The target was an AraC-type arabinose-binding/dimerisation domain-containing protein from Pseudomonadota.

Target sequence: MNKAAQQLHLPPFSEALPAPIFFRAANLPAHATYPRHRHPWGEFVYAYSGVMEIELGDHHYLAPPQYGIWLPPNVEHMGFNRHEACHCSLYLAPELCTALPARHCALSLSPLVLALLDDLRQAPPGLPQSDEQQRMLQVLVDKLGHASCAGSYLPSSDDPLLGRCCAPSRPTPATRARCRNWPMPPTPANAR

Starting minibinder: MRRLSDDMFEIEVYLRFPNGGFVEEYNPDKEVRELFGDDYDPDISYEYDPKENELVVTIIARRR

Co-folded model of the target and the binder:
């Protein structure tokens, strides 16, 4: 029997989250897929290991470790991973989402946010959440609200601070992969 | 791009992320389709180096 893609179940929240901030983590087998969906609450997706891939309309994003994607309420999305991954989702009730960007974006994550996410994975809050757990989750959300919002950067002639190098609209192999959100282009000499 | 055999190519794409964490918009399946058409199957793998903040996307394109 061929190894088939595994369709994952979304949490079965019917109309509201079980808490204003809800954390879940999962270890995913290779070729796992969260079906295309939307919900009335916001979602922050973060990869602890592996690479998560997220489709939003015509956009396809890669999220390696140390990166997280913010999804505002009601944004349709699909997630999947080609290889084993470990990730979390942080769900935010609509009233908390006003502190976060109104559109989807990658959020820059500070060392404190990374540490909080790691701590949450090791000791996930249960239901009901304790006062201490609620405070920790609120700090995390506050820090996400102050994170820089980033999209896909094509280093073109638009903005010197946001466009570090020119990137072609479509890179050719090896010769056009440079100038993508980094100060130095990759070269064949940097292959491992 | 490197030819591995008459029917197989290897592509490495280097995506570097400066401190502060950006998500890179990149679709390796679309790239394989645009480079090789529908006659090749992609086998895509990732290797992330946290010291360099670099994601290496390796694509092995094999003719069906």
């Amino acid at each position: 029997m061929n190894k088939a893609a595994q369709q994952l179940h979304l949490p079965p929240f019917s109309e509201a989250l079980p808490a204003p901030i809800f954390f879940r983590a999962a270890n995913l087998p290779a070729h796992a897929t969260y079906p295309r969906h939307r919900h009335p609450w916001g979602e922050f997706v973060y990869a602890y290991s592996g690479v998560m891939e997220i489709e939003l309309g015509d956009h396809h994003y890669l999220a390696p470790p140390q990166y997280g994607i913010w999804l505002p309420p009601n944004v349709e999305h699909m997630g999947f991973n080609r290889h084993e991954a470990c990730h979390c989702s942080l769900y935010l009730a609509p009233e908390l989402c006003t502190a976060l960007p109104a559109r989807h974006c990658a959020l820059s994550l500070s060392p404190l946010v990374l540490a909080l996410l790691d701590d949450l994975r090791q000791a996930p809050p249960g239901l009901p959440q304790s006062d201490e757990q609620q405070r920790m989750l609120q700090v995390l959300v506050d820090k996400l609200g102050h994170a820089s919002c980033a999209g896909s950067y094509l280093p073109s002639s638009d903005d010197p601070l946001l466009g570090r190098c020119c990137a072609p609209s479509r890179p050719t192999p090896a010769t056009r992969a440079r100038c993508r959100n980094w100060p130095m282009p990759p070269t064949p000499a940097n292959a491992r | 791009m490197r030819r591995l055999s008459d029917d197989m190519f290897e592509i490495e794409v280097y995506l570097r992320f400066p401190n502060g964490g950006f998500v890179e918009e990149y679709n390796p399946d679309k790239e394989v389709r645009e480079l090789f058409g529908d006659d090749y199957d992609p086998d895509i793998s990732y290797e992330y180096d946290p010291k360099e903040n670099e994601l290496v996307v390796t694509i092995i394109a094999r003719r069906r």

None of these binders was made or assayed; all structures and binding effects are predictions.

## Mutant 1

F17->Y/Y48->F was predicted to bind much more tightly than the start and became the running best. Binder loop residue 17 kept its ring against target P64 and Y67 and added a hydrogen bond to the target L62 backbone. Binder strand residue 48 held target P64 and Y67 but left P65. The pose shifted, and the binder P18 backbone gained a hydrogen bond to target Y67. The added hydroxyl plausibly helped, though neither edit was isolated.

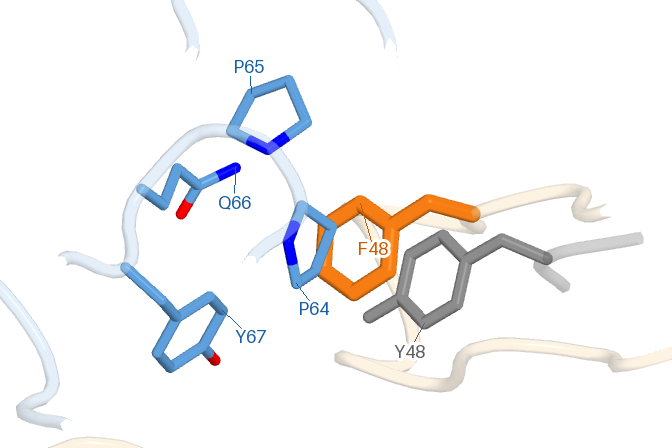
Y48->F, with the old side chain gray, the new one orange, and target P64, P65, Q66 and Y67 blue. These views use one predicted model apiece and draw its polar contacts as dashes; the description keeps to bonds found in a majority of the models.

## Mutant 2

With F22->Y/N27->D/S45->A, computed binding went down. Binder loop residue 22 left the hydrophobic target residues C105 and L107. Binder D27 lost the asparagine's hydrogen bond to target H60 and put a negative charge near target E55. Either change could have hurt, while binder residue 45 only grazed target H83 before and after.

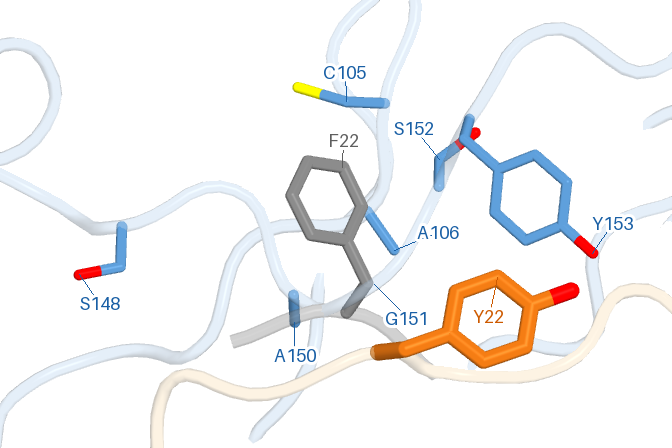
F22->Y with target C105, A106, G151 and S152.

## Mutant 3

R3->I/E12->L/P28->N ranked far lower than the running best, and the binder could not be placed reliably. Its strand residues R3 and E12 had made no lasting target contact, and its helix residue P28 had only brushed target H60 and R82. The contacts did not explain the drop.

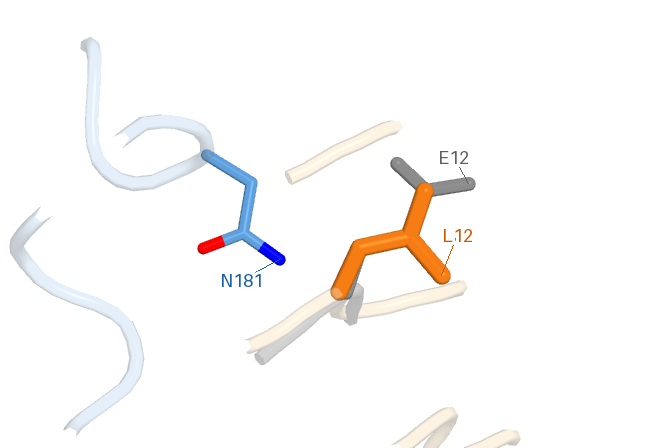
E12->L overlaid on the earlier pose, near target N181.

## Mutant 4

D6->Y/Y17->V was predicted to be strongly deleterious, leaving no dependable pose. Binder D6 had lacked steady contacts, but binder Y17 had rested against target P64 and Y67 and hydrogen-bonded to the L62 backbone. Valine has neither the reach nor the hydroxyl, making it the likelier cause.

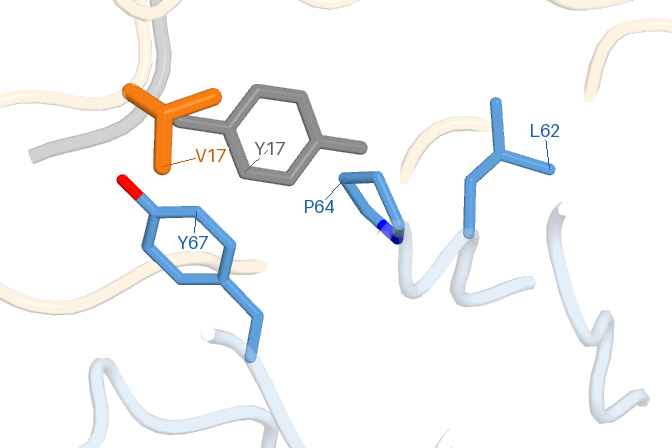
Y17->V overlaid on the earlier pose, with target L62, P64 and Y67.

## Mutant 5

Computed binding fell sharply with D6->M/L15->Q, and the binder's placement became uncertain. Its strand residue L15 had touched target L62 only lightly. A polar glutamine there may have disturbed the binder's own packing, although loop residue D6 had now been replaced in two poor mutants.

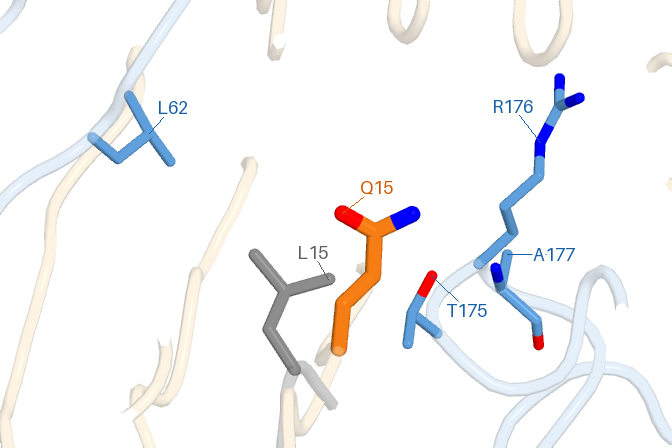
L15->Q overlaid on the earlier pose, with target L62, T175, R176 and A177.

## Mutant 6

F22->A/E34->F was predicted to bind more weakly. Without its ring, binder residue 22 lost target C105 and L107 and merely skimmed G151. The pose moved, breaking hydrogen bonds from the binder backbone to target Y67 and S108. Binder helix residue 34 made no steady contact in either form, so the loop edit seemed more likely responsible.

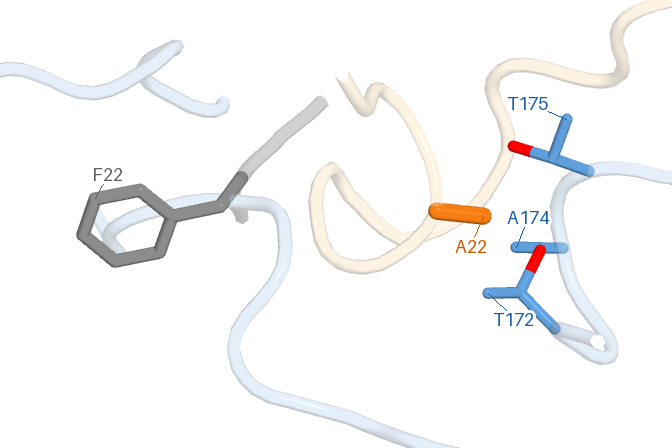
F22->A, with the old binder overlaid on the new pose, near target T172, A174 and T175.

## Mutant 7

M1->L/N27->Q ranked far lower and gave no trustworthy pose. Binder M1 had only grazed target P183, whereas binder N27 had lain against target H60 and hydrogen-bonded to it. Glutamine's extra methylene may have misplaced the amide, though the terminal edit could not be excluded.

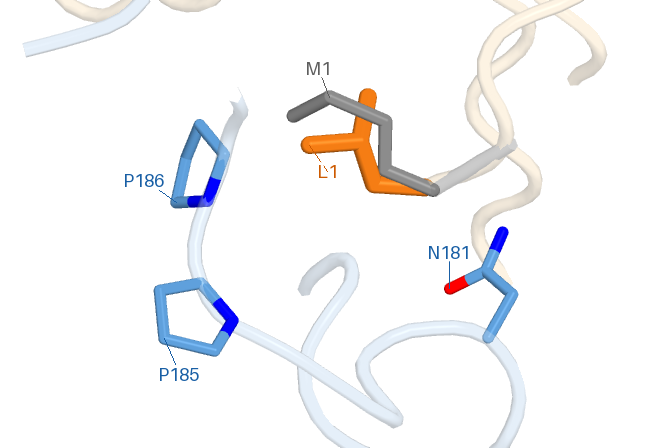
M1->L overlaid on the earlier pose, with target N181, P185 and P186.

## Mutant 8

E12->T/D29->S was predicted to be deleterious, and the binder took a different pose. Its helix residue D29 had formed a salt bridge with target R82, which serine reduced to a hydrogen bond. Binder residue 12 still lacked a steady partner, pointing tentatively to the lost charge pair.

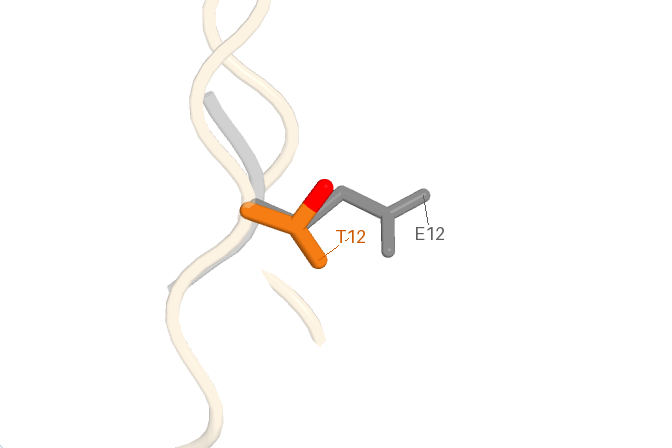
E12->T, with the old binder overlaid on the new pose and no target residue near enough to draw.

## Mutant 9

With F22->Y/V23->L/E25->D, computed binding went up, and this mutant replaced mutant 1 as the running best. In the binder loop, V23 had contacted target Y67, A106 and L107, with a backbone hydrogen bond to A106; leucine instead lay against target Y61, I69 and C105. Binder residue 22 moved from target C105 and L107 to P173. Binder D25 lost target Y61 but kept hydrogen bonds to H59 and the H60 backbone. Leucine's longer reach into a hydrophobic patch may have outweighed the losses, which included the bond from binder P18 to target Y67, but the three edits were not separated.

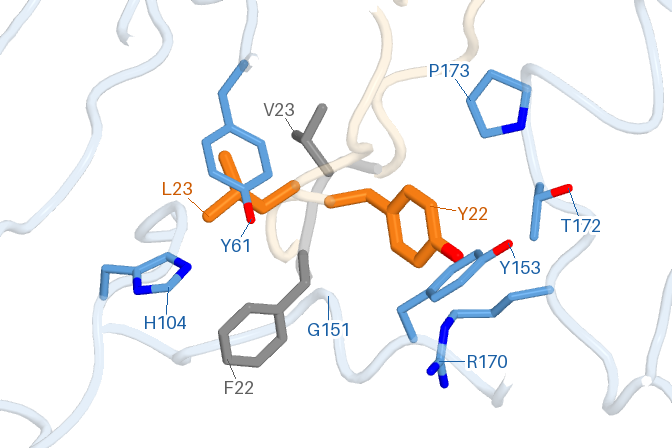
V23->L and F22->Y with target Y61, H104, G151 and P173.

## Mutant 10

Y26->T/D41->Q was predicted to bind far more weakly, with no reliable pose. Binder Y26 had paired backbone to backbone with target H60, while binder D41 had no lasting contact. Threonine could in principle make the same bond, so its beta-branching or the missing ring may have altered the loop's shape.

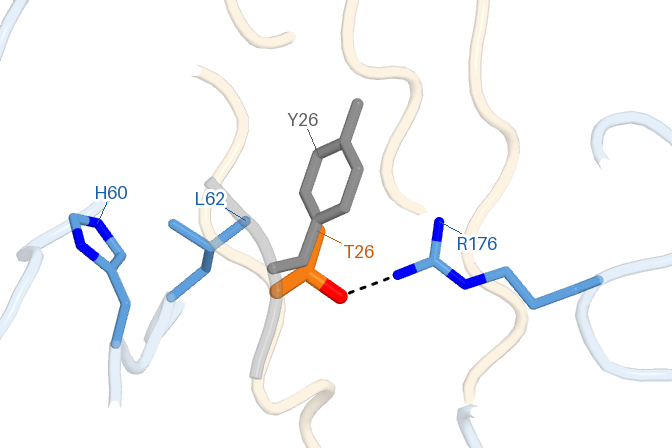
Y26->T with target H60, L62 and R176.

## Mutant 11

I11->L/E24->I was predicted to be roughly neutral and was not carried forward. Binder loop residue E24 had only brushed target H60 and Y61. In the shifted pose, isoleucine met target L154 and formed a backbone hydrogen bond with L62, and binder Y14 reached target R178. Binder residue 11 stayed off the interface. The extra contacts brought no clear gain, for no evident reason.

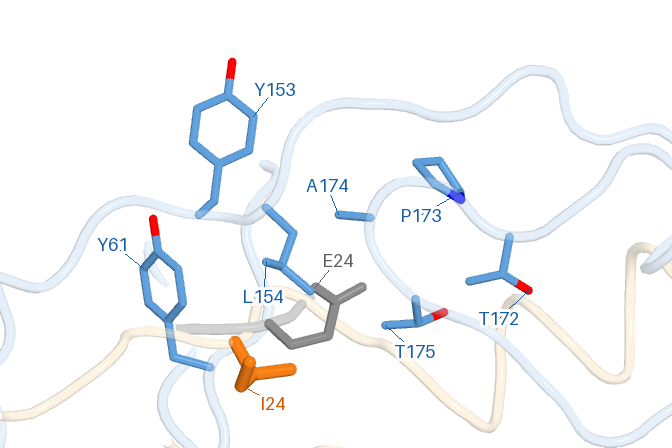
E24->I with target Y61, Y153, L154 and P173.

## Mutant 12

L23->F/N27->D ranked lower than the running best. Binder residue 23 kept target Y61 but traded I69 and C105 for A106 and G151, suggesting that a rigid ring fitted the patch less well than leucine. Binder residue 27 stayed against target H60, but as aspartate it again brought a like charge near target E55.

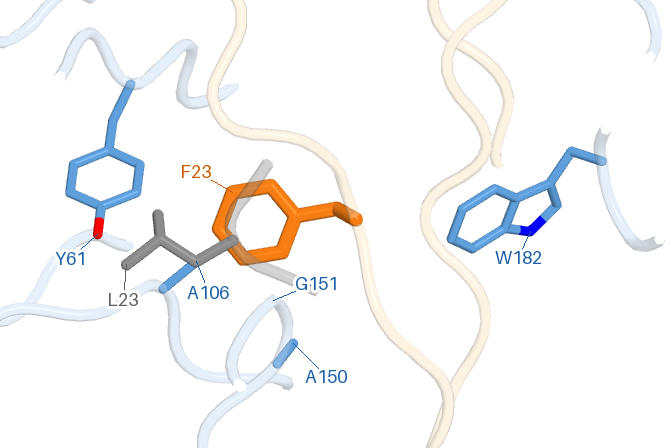
L23->F, with the old binder overlaid on the new pose, near target Y61, A106 and G151.

## Mutant 13

L35->E/I44->V was predicted to be beneficial and became the running best. Binder strand residue 44 still lay against target R82 and hydrogen-bonded through its backbone to H83. Binder helix residue 35 had no steady contact before or after. The new contacts appeared elsewhere as the pose shifted: binder N19 met target S108, and binder Y22 met target P155. The benefit was therefore probably indirect and could not be assigned to either edit.

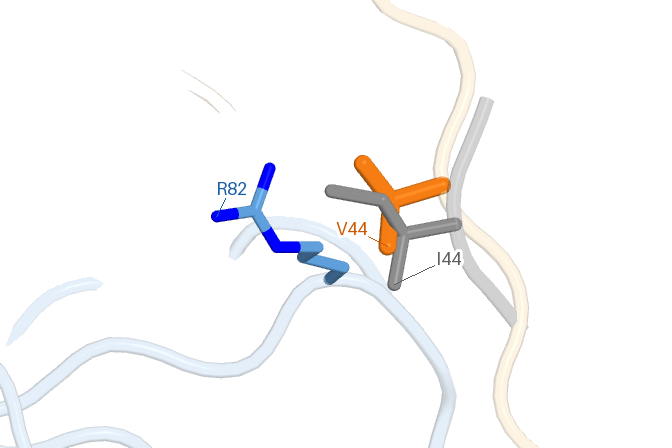
I44->V beside target R82.

## Mutant 14

Computed binding went down with F9->Y/I11->L/N27->D. Binder strand residue 9 remained off the interface, and binder residue 11 lost only a faint contact with target N181. Binder D27 kept target H60 but sat near the acidic E55. As the pose moved, binder N19 lost target S108 and its hydrogen bond to the L109 backbone.

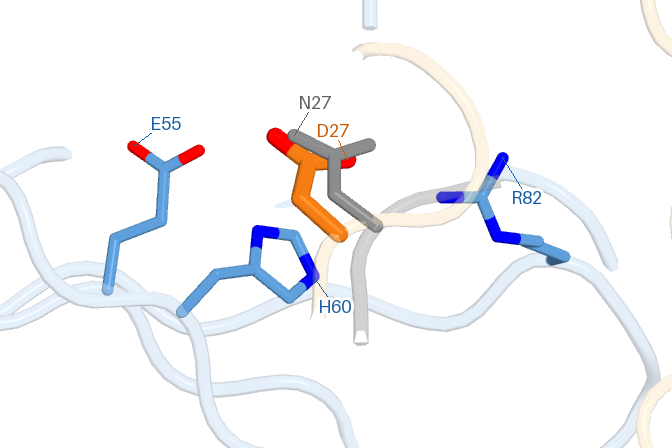
N27->D with target E55, H60 and R82.

## Mutant 15

F9->Y/N27->D also ranked lower than the running best, so a decline did not require I11->L. Binder D27 again lay near target E55, and binder N19 again lost its bond to target L109. N27->D was never tried alone, but every mutant carrying it ranked lower, making charge repulsion the simplest explanation.

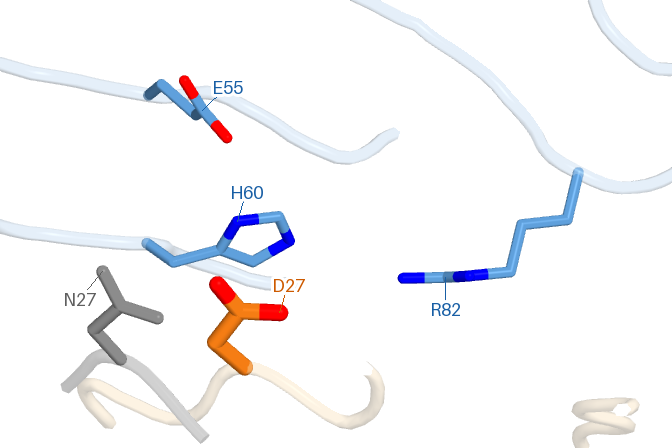
Target E55, H60 and R82 around the N27->D edit.

## Mutant 16

Y46->K/F48->W/L55->M was predicted to be strongly deleterious, and no credible pose emerged. Binder Y46 had covered target V51, E53, L62 and R82, hydrogen-bonding to both charged residues. Binder F48 had rested on target P64 and P65, and binder L55 on target L62. Lysine removed the ring and may have been repelled by target R82, while tryptophan may have crowded the prolines. Any of these three strand edits could have contributed.

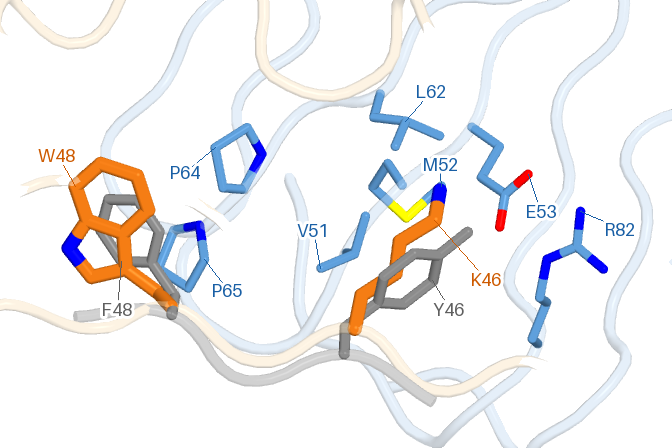
Y46->K and F48->W overlaid on the earlier pose, with target V51, E53, L62, P64, P65 and R82.

## Final design

Mutant 13 was the best overall and was predicted to bind much more tightly than the start, with a confidently modelled interface. It carried F17->Y/F22->Y/V23->L/E25->D/L35->E/I44->V/Y48->F.

Final sequence: MRRLSDDMFEIEVYLRYPNGGYLEDYNPDKEVREEFGDDYDPDVSYEFDPKENELVVTIIARRR

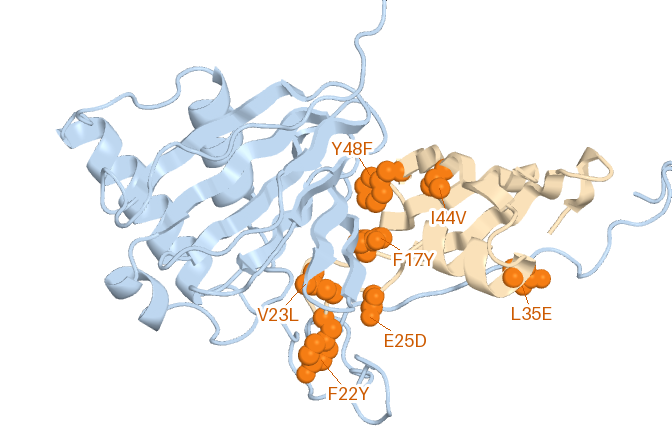
The final complex, with the target pale blue, the binder pale orange and side chains that differ from the start as orange spheres.

## What the predictions favored

Because edits always came in groups, the preferences at single positions were inferred. The predictions favored aromatic side chains around target L62, P64, P65 and Y67: tyrosine at binder position 17, able to hydrogen-bond to the L62 backbone, and phenylalanine at 48, with binder L55 also against L62. Binder Y46 combined a ring with hydrogen bonds to target E53 and R82. That arginine also paired with an acid at binder position 29 and lay against a small hydrophobic residue at 44.

In the binder loop, the predictions favored leucine at 23 for target Y61, I69 and C105, an acid at 25 for target H59, and tyrosine at 26 and a short neutral amide at 27 along target H60. Either phenylalanine or tyrosine served at binder position 22, depending on the accompanying edits.

The predictions argued against aspartate or glutamine at binder position 27, a ring at 23, loss of the charge at 29, and removal of the rings at 17, 22, 26 or 46.